Changing a minibinder against NikR

A tyrosine, with its broad ring and polar tip, stood out on a helix at this site on NikR, a nickel-responsive transcriptional regulator from Methylocystis. The site also took in a serine-rich beta strand and nearby loops. Every structure and every effect on binding described here was computed, not measured.

Target sequence: MSSERSGHLNHRLTISVDDQFIRALQAYMKARRYAGVSEAIRDLAWRAFMEVEIAVSEDEKCMAALAYAYDFKTRNLASRLSGLYAESELVVSVSKSQSSARKFVEVAILKGQRKDVEQFAKKILAERGVTDGQLSLFRI

Starting binder, 94 residues: MKKILDELIKKIKKADISEIKSLVAELNDALEEYAASDEADADAAFKTVYVKLSEFQEAVAEKIDDDDDDGFVLQETFKLKNGKTAGKIIYSPN

The starting design had no reliable placement on the target. A script chose the changes, and each variant was made from, and compared with, the best design so far.

Variant 1. The change was Y to G at position 50, in the binder's third helix. With the starting pose uncertain, the tyrosine had no known partners. The result was a predicted loss, and the pose remained uncertain. No contacts could explain this, though glycine removes a large packing surface and tends to loosen helices. The starting design was kept.

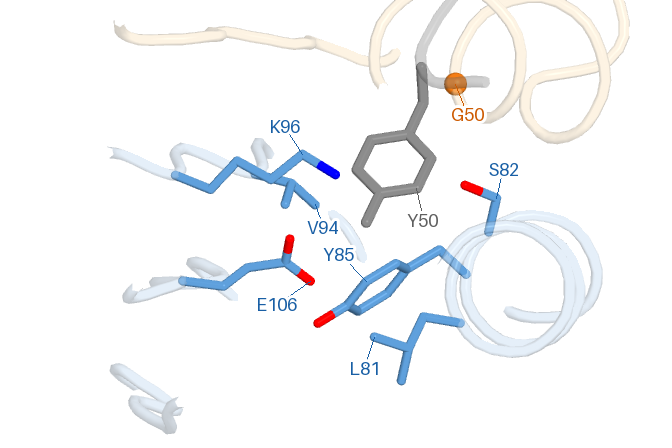
Y to G at binder position 50 near target Y85, V94 and E106, with the old side chain gray, the new one orange and target residues blue. In every panel, a dashed line is a polar contact in that particular model; the text goes by what most predictions agree on, which may be fewer bonds.

Variant 2. In the binder's first strand, F to E at position 78 replaced another aromatic residue with no assignable contacts. This variant was a better predicted binder and became the best design so far. It had a credible pose, with E78 resting against target S93. A slimmer side chain may have fitted beside that small, polar residue more easily than the ring did.

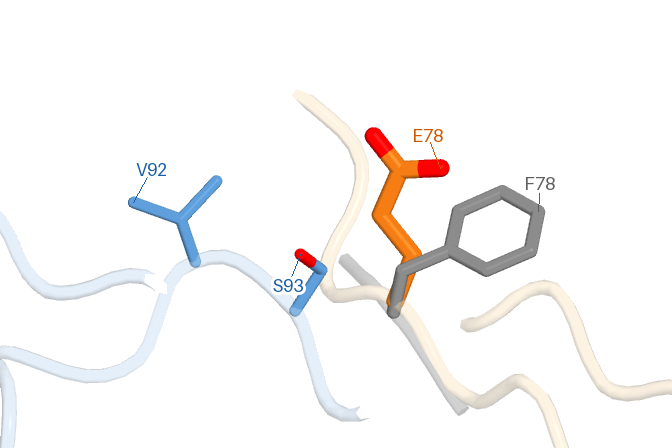
F to E at binder position 78, with target V92 and S93.

Variant 3. Next came Q to E at position 75, in the same strand. The glutamine lay against target K96, and their backbones shared a hydrogen bond. A large predicted loss followed, and the change was dropped. The binder no longer had a dependable pose. The contacts did not explain why, since glutamate can make the same backbone bond and might have been expected to suit a lysine neighbor.

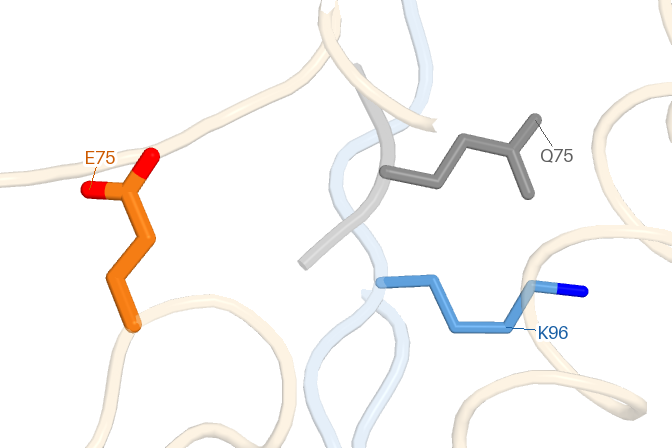
Q to E at binder position 75, overlaid on the earlier design's pose, with target K96.

Variant 4. The change Q to E at position 57 fell in the third helix, where the glutamine hydrogen-bonded to the backbone of target K96 and leaned on target F104. The variant was a much poorer predicted binder and was discarded. Its placement was uncertain. Glutamine's amide can donate a hydrogen bond to a backbone carbonyl, whereas a charged carboxylate cannot, which may account for the loss.

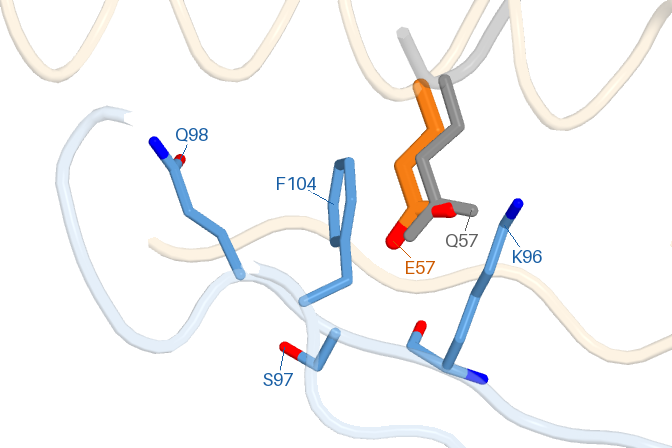
Q to E at binder position 57, with target K96, Q98 and F104.

Variant 5. This combined E to P at position 58, E to G at position 62 and K to I at position 79. In the third helix, E58 had touched target F72 and F104, and E62 had touched target F72 and K73. In the strand, K79 paired its backbone with target V92. Together the changes brought a large predicted loss, and none was kept. No clear pose survived. Proline and glycine could both have disrupted the helix, but the cost could not be assigned to any one change.

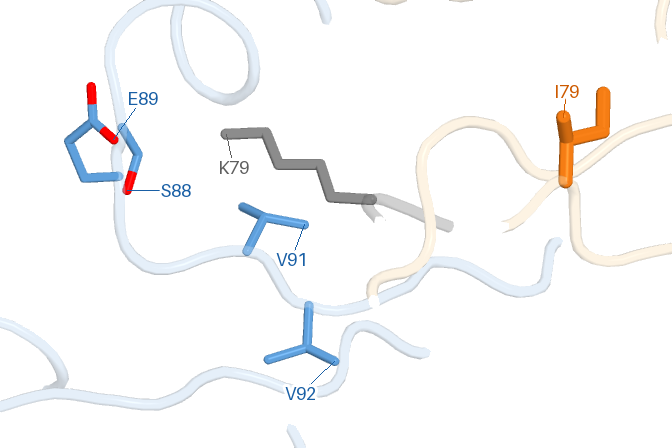
K to I at binder position 79, overlaid on the earlier design's pose, with target E89, V91 and V92.

Variant 6. The first strand received V to N at position 73, L to N at position 74 and E to D at position 78. V73 had made a backbone hydrogen bond with target Q98, while L74 and E78 rested on target S97 and S93, respectively. Predicted binding fell sharply, so the set was rejected. The binder could not be placed with confidence. Asparagine and aspartate are poor strand formers, and together they may have weakened the pairing with the target's strand.

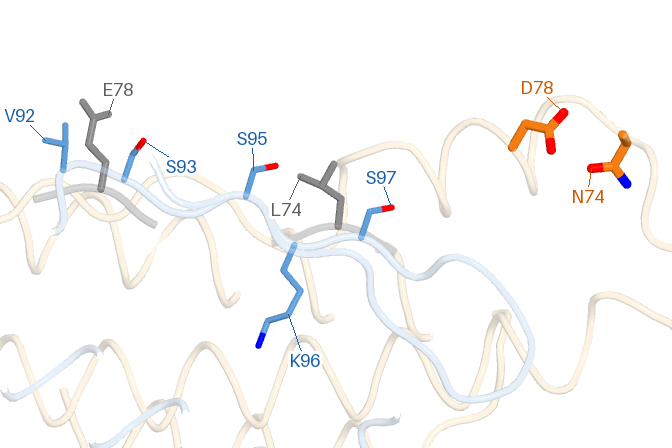
L to N at binder position 74 and E to D at position 78, overlaid on the earlier design's pose, with target S93 and S97.

Variant 7. Here S to D at position 54 and I to P at position 64, both in the third helix, accompanied E to D at position 76 in the strand. S54 had hydrogen-bonded to target K96, I64 had grazed target Q98, and E76 had brushed target V94 and S95. This was a far poorer predicted binder, and it was set aside. Its pose was unresolved. Proline in a helix was a plausible cause, though either aspartate could have contributed.

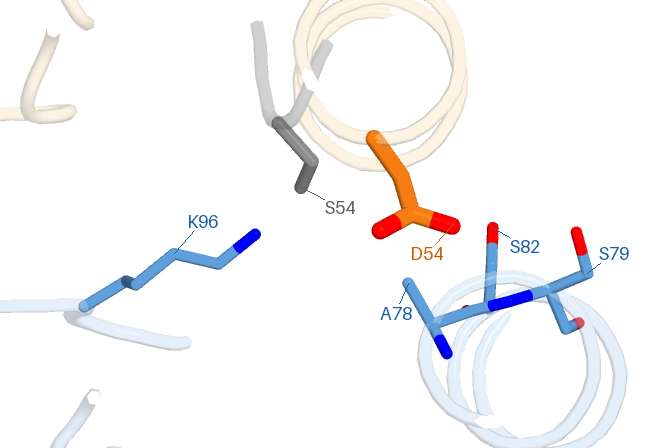
S to D at binder position 54, with target A78, S82 and K96.

Variant 8. The change F to V at position 46 shortened a third-helix side chain that had lain against target V91. The outcome was a predicted loss, and phenylalanine stayed. The variant had no trustworthy pose. Valine is also hydrophobic, but it may have been too short to reach V91, and its branching suits helices less well.

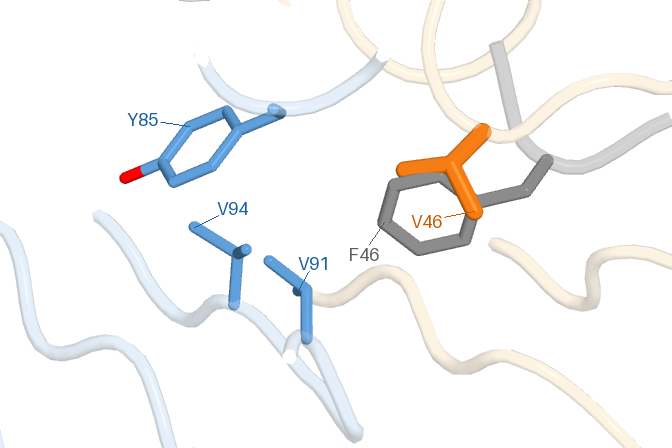
F to V at binder position 46, with target Y85, V91 and V94.

Variant 9. S to D at position 54 was now tried alone, replacing the serine that hydrogen-bonded to target K96. It made a poorer predicted binder and was not retained. Again the placement was uncertain. Although aspartate can pair with lysine, this spot may have needed a small, neutral hydroxyl. The loss was milder than in variant 7, suggesting that the other changes there had added to the cost.

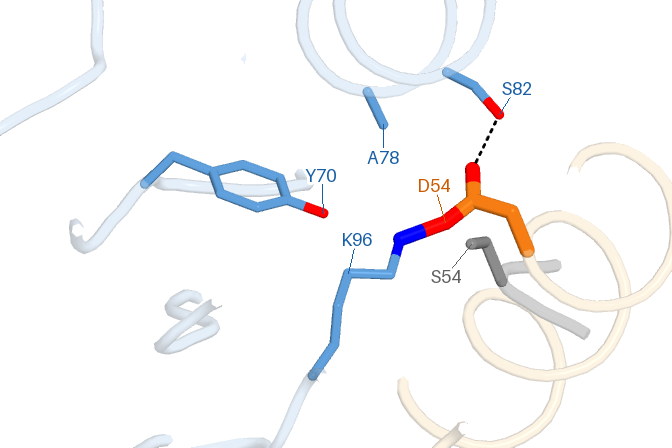
S to D at binder position 54, with target Y70, S82 and K96.

Variant 10. The change was F to K at position 72, in the binder's first strand, where the ring had no consistent target partner. A large predicted gain made this the best design so far. K72 only grazed target Q98, and binder V73 now settled against Q98 too, while binder E58 eased away from target F72 and binder A61 from Q98. These shifts hardly explained so large a gain. Perhaps a flexible, charged residue suited this polar spot better than an unpartnered hydrophobic ring.

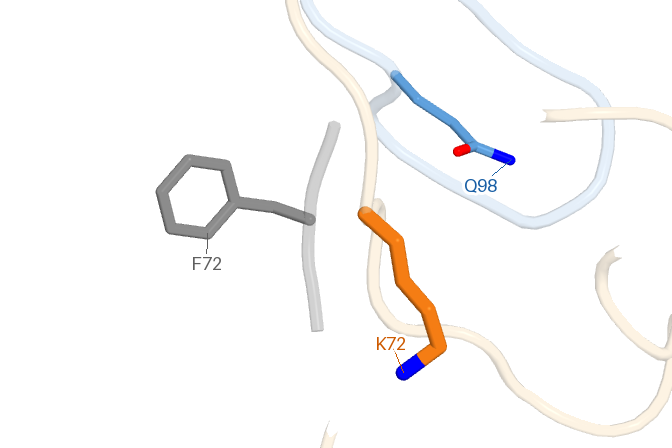
F to K at binder position 72, with target Q98.

Variant 11. In the third helix, E to T at position 58 replaced a glutamate that by now only brushed target F72, A78 and F104. The variant was a better predicted binder and was carried forward. T58 still touched F72 and F104 lightly, and binder E62 gained packing against target F72. A shorter, uncharged side chain may have let the helix sit more comfortably beside these aromatic rings.

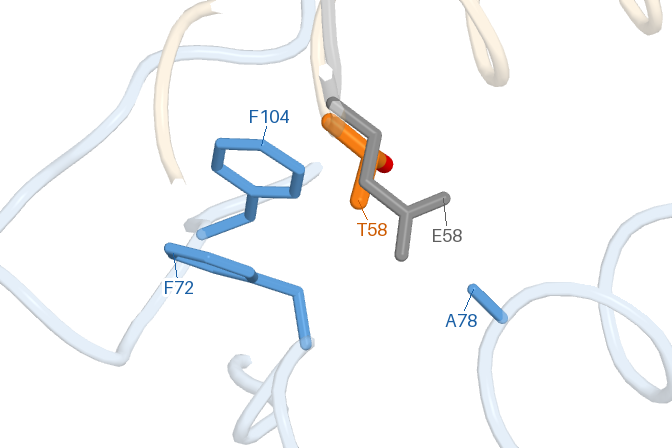
E to T at binder position 58, with target F72, A78 and F104.

Variant 12. This joined D to Y at position 65 and D to A at position 67, in the third helix, with L to A at position 74 in the strand. Neither aspartate had a lasting target contact, and L74 rested on target S97. The combination gave a predicted gain and became the best design so far. Y65 lay against target K73, A101 and R102, A67 remained without a partner, and A74 still met S97. Binder K72 packed against target Q98, while binder V73 lost its packing on Q98 and binder Y50 its packing on target E106. A tyrosine ring suits the long side chains of lysine and arginine and may have extended the interface, but no change was tested alone.

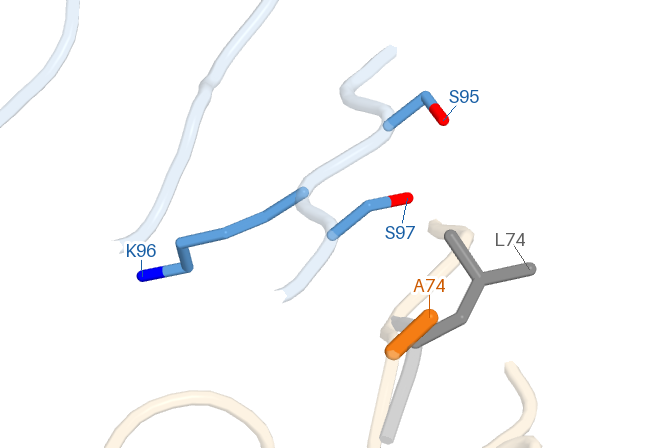
L to A at binder position 74, with target S95, K96 and S97.

Variant 13. The change was K to L at position 79. This strand lysine hydrogen-bonded to the backbones of target E89 and V91, lay against V91, and paired its own backbone with target V92. The predicted loss was large, and lysine was retained. L79 kept only the backbone pairing. Leucine probably suffered because it lacked the lysine's polar tip and made no new contact in compensation.

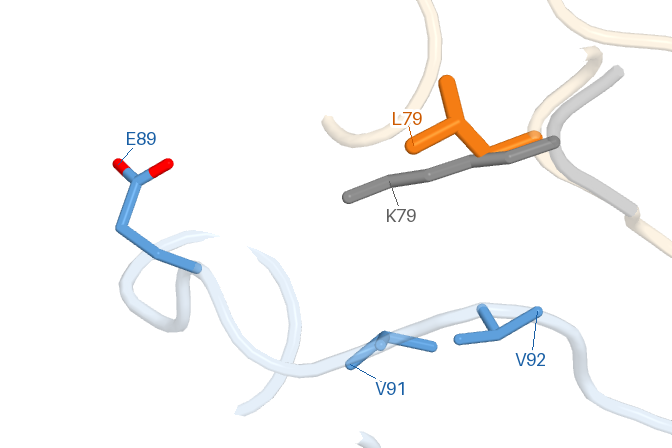
K to L at binder position 79, with target E89, V91 and V92.

Variant 14. The strand took K to R at position 72, E to A at position 78 and K to Y at position 79. K72 had rested on target Q98 and E78 on target S93, while K79 engaged target E89, V91 and V92. Predicted binding was essentially unchanged, so the best design so far stood. R72 reached target S100 as well as Q98, binder V73 regained its packing on Q98, and A78 still met S93. Y79 lost the bonds to E89 and V91 but kept the backbone pairing with V92 and, unlike leucine, packed against it. The new packing may have offset the lost bonds, though the separate effects were unknown.

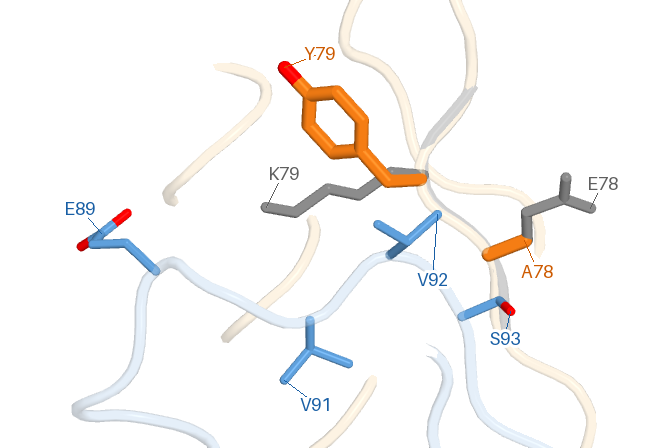
K to Y at binder position 79 and E to A at position 78, with target E89, V91, V92 and S93.

Variant 15. The change G to S at position 71 lay in the loop leading into the binder's first strand, where glycine made glancing contact with target Q98. This was a much poorer predicted binder and was dropped. It had no reliable pose. So faint a contact did not explain the loss, but the loop may have needed backbone angles that glycine adopts more easily than serine.

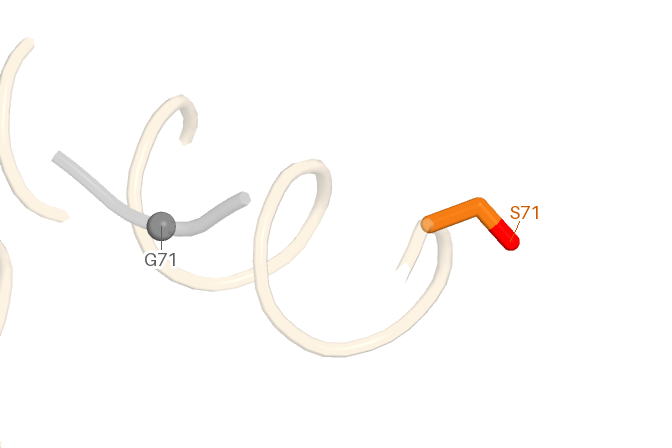
G to S at binder position 71, overlaid on the earlier design's pose, with no target residue close enough to be drawn.

Variant 16. The change was Y to M at position 50. In the best design so far, this helix tyrosine nestled against target Y85 and V94 and hydrogen-bonded to target E106. A large predicted loss resulted, and tyrosine was kept. The pose became uncertain. Methionine, like the glycine tried earlier, offered neither a ring nor a hydroxyl, suggesting that one or both mattered here.

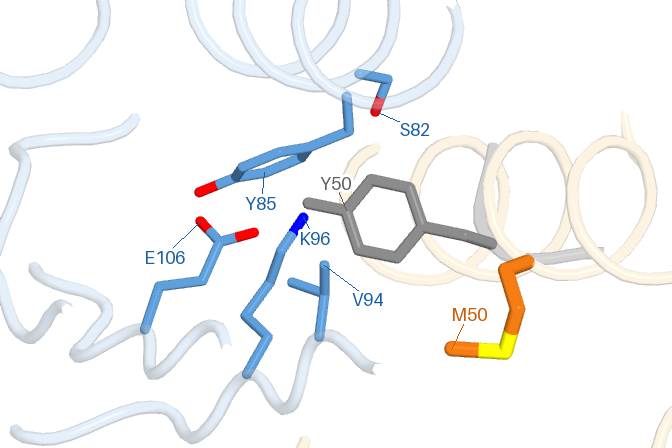
Y to M at binder position 50, with target Y85, V94 and E106.

The best design overall was variant 12, a far better predicted binder than the start, with a confidently modelled interface. It carried E to T at position 58, D to Y at position 65, D to A at position 67, F to K at position 72, L to A at position 74 and F to E at position 78.

Final sequence: MKKILDELIKKIKKADISEIKSLVAELNDALEEYAASDEADADAAFKTVYVKLSEFQTAVAEKIYDADDDGKVAQETEKLKNGKTAGKIIYSPN

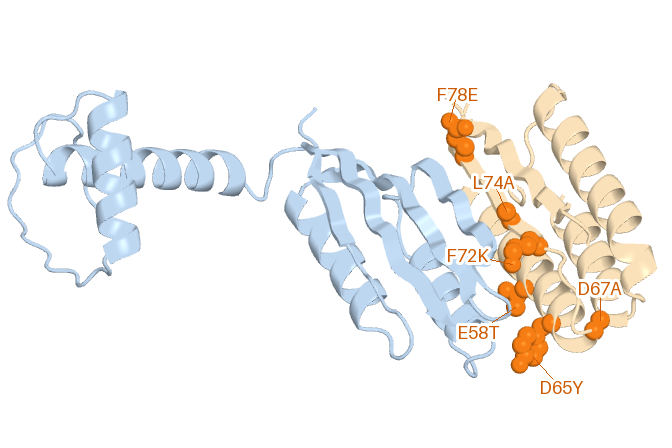
The whole final complex, with the target pale blue, the binder pale orange and side chains that differ from the start as orange spheres.

Against this target, the predictions favored a paired strand with a helix alongside. Binder V73, Q75, T77 and K79 made backbone hydrogen bonds with target Q98, K96, V94 and V92, respectively. Lysine at binder position 72 and glutamate at 78 were preferred to phenylalanine, and alanine sufficed at 74 within the winning combination. Position 79 favored lysine's long side chain and polar tip over leucine, although tyrosine was tolerated alongside other changes.

On the helix, the predictions favored aromatic side chains at binder positions 46 and 50, facing target V91 and Y85, with the Y50 hydroxyl reaching target E106. Neutral hydrogen-bonding residues, S54 and Q57, suited target K96, and small, uncharged T58 suited the edge of target F72 and F104. Binder Y65 against target K73 and R102, and a salt bridge from binder K47 to target E89, were also modelled but never tested alone. The predictions disfavored acidic residues at binder positions 54, 57 and 75 despite the nearby lysine, serine in place of loop G71, and combinations that put proline in the helix or poor strand formers in the paired strand.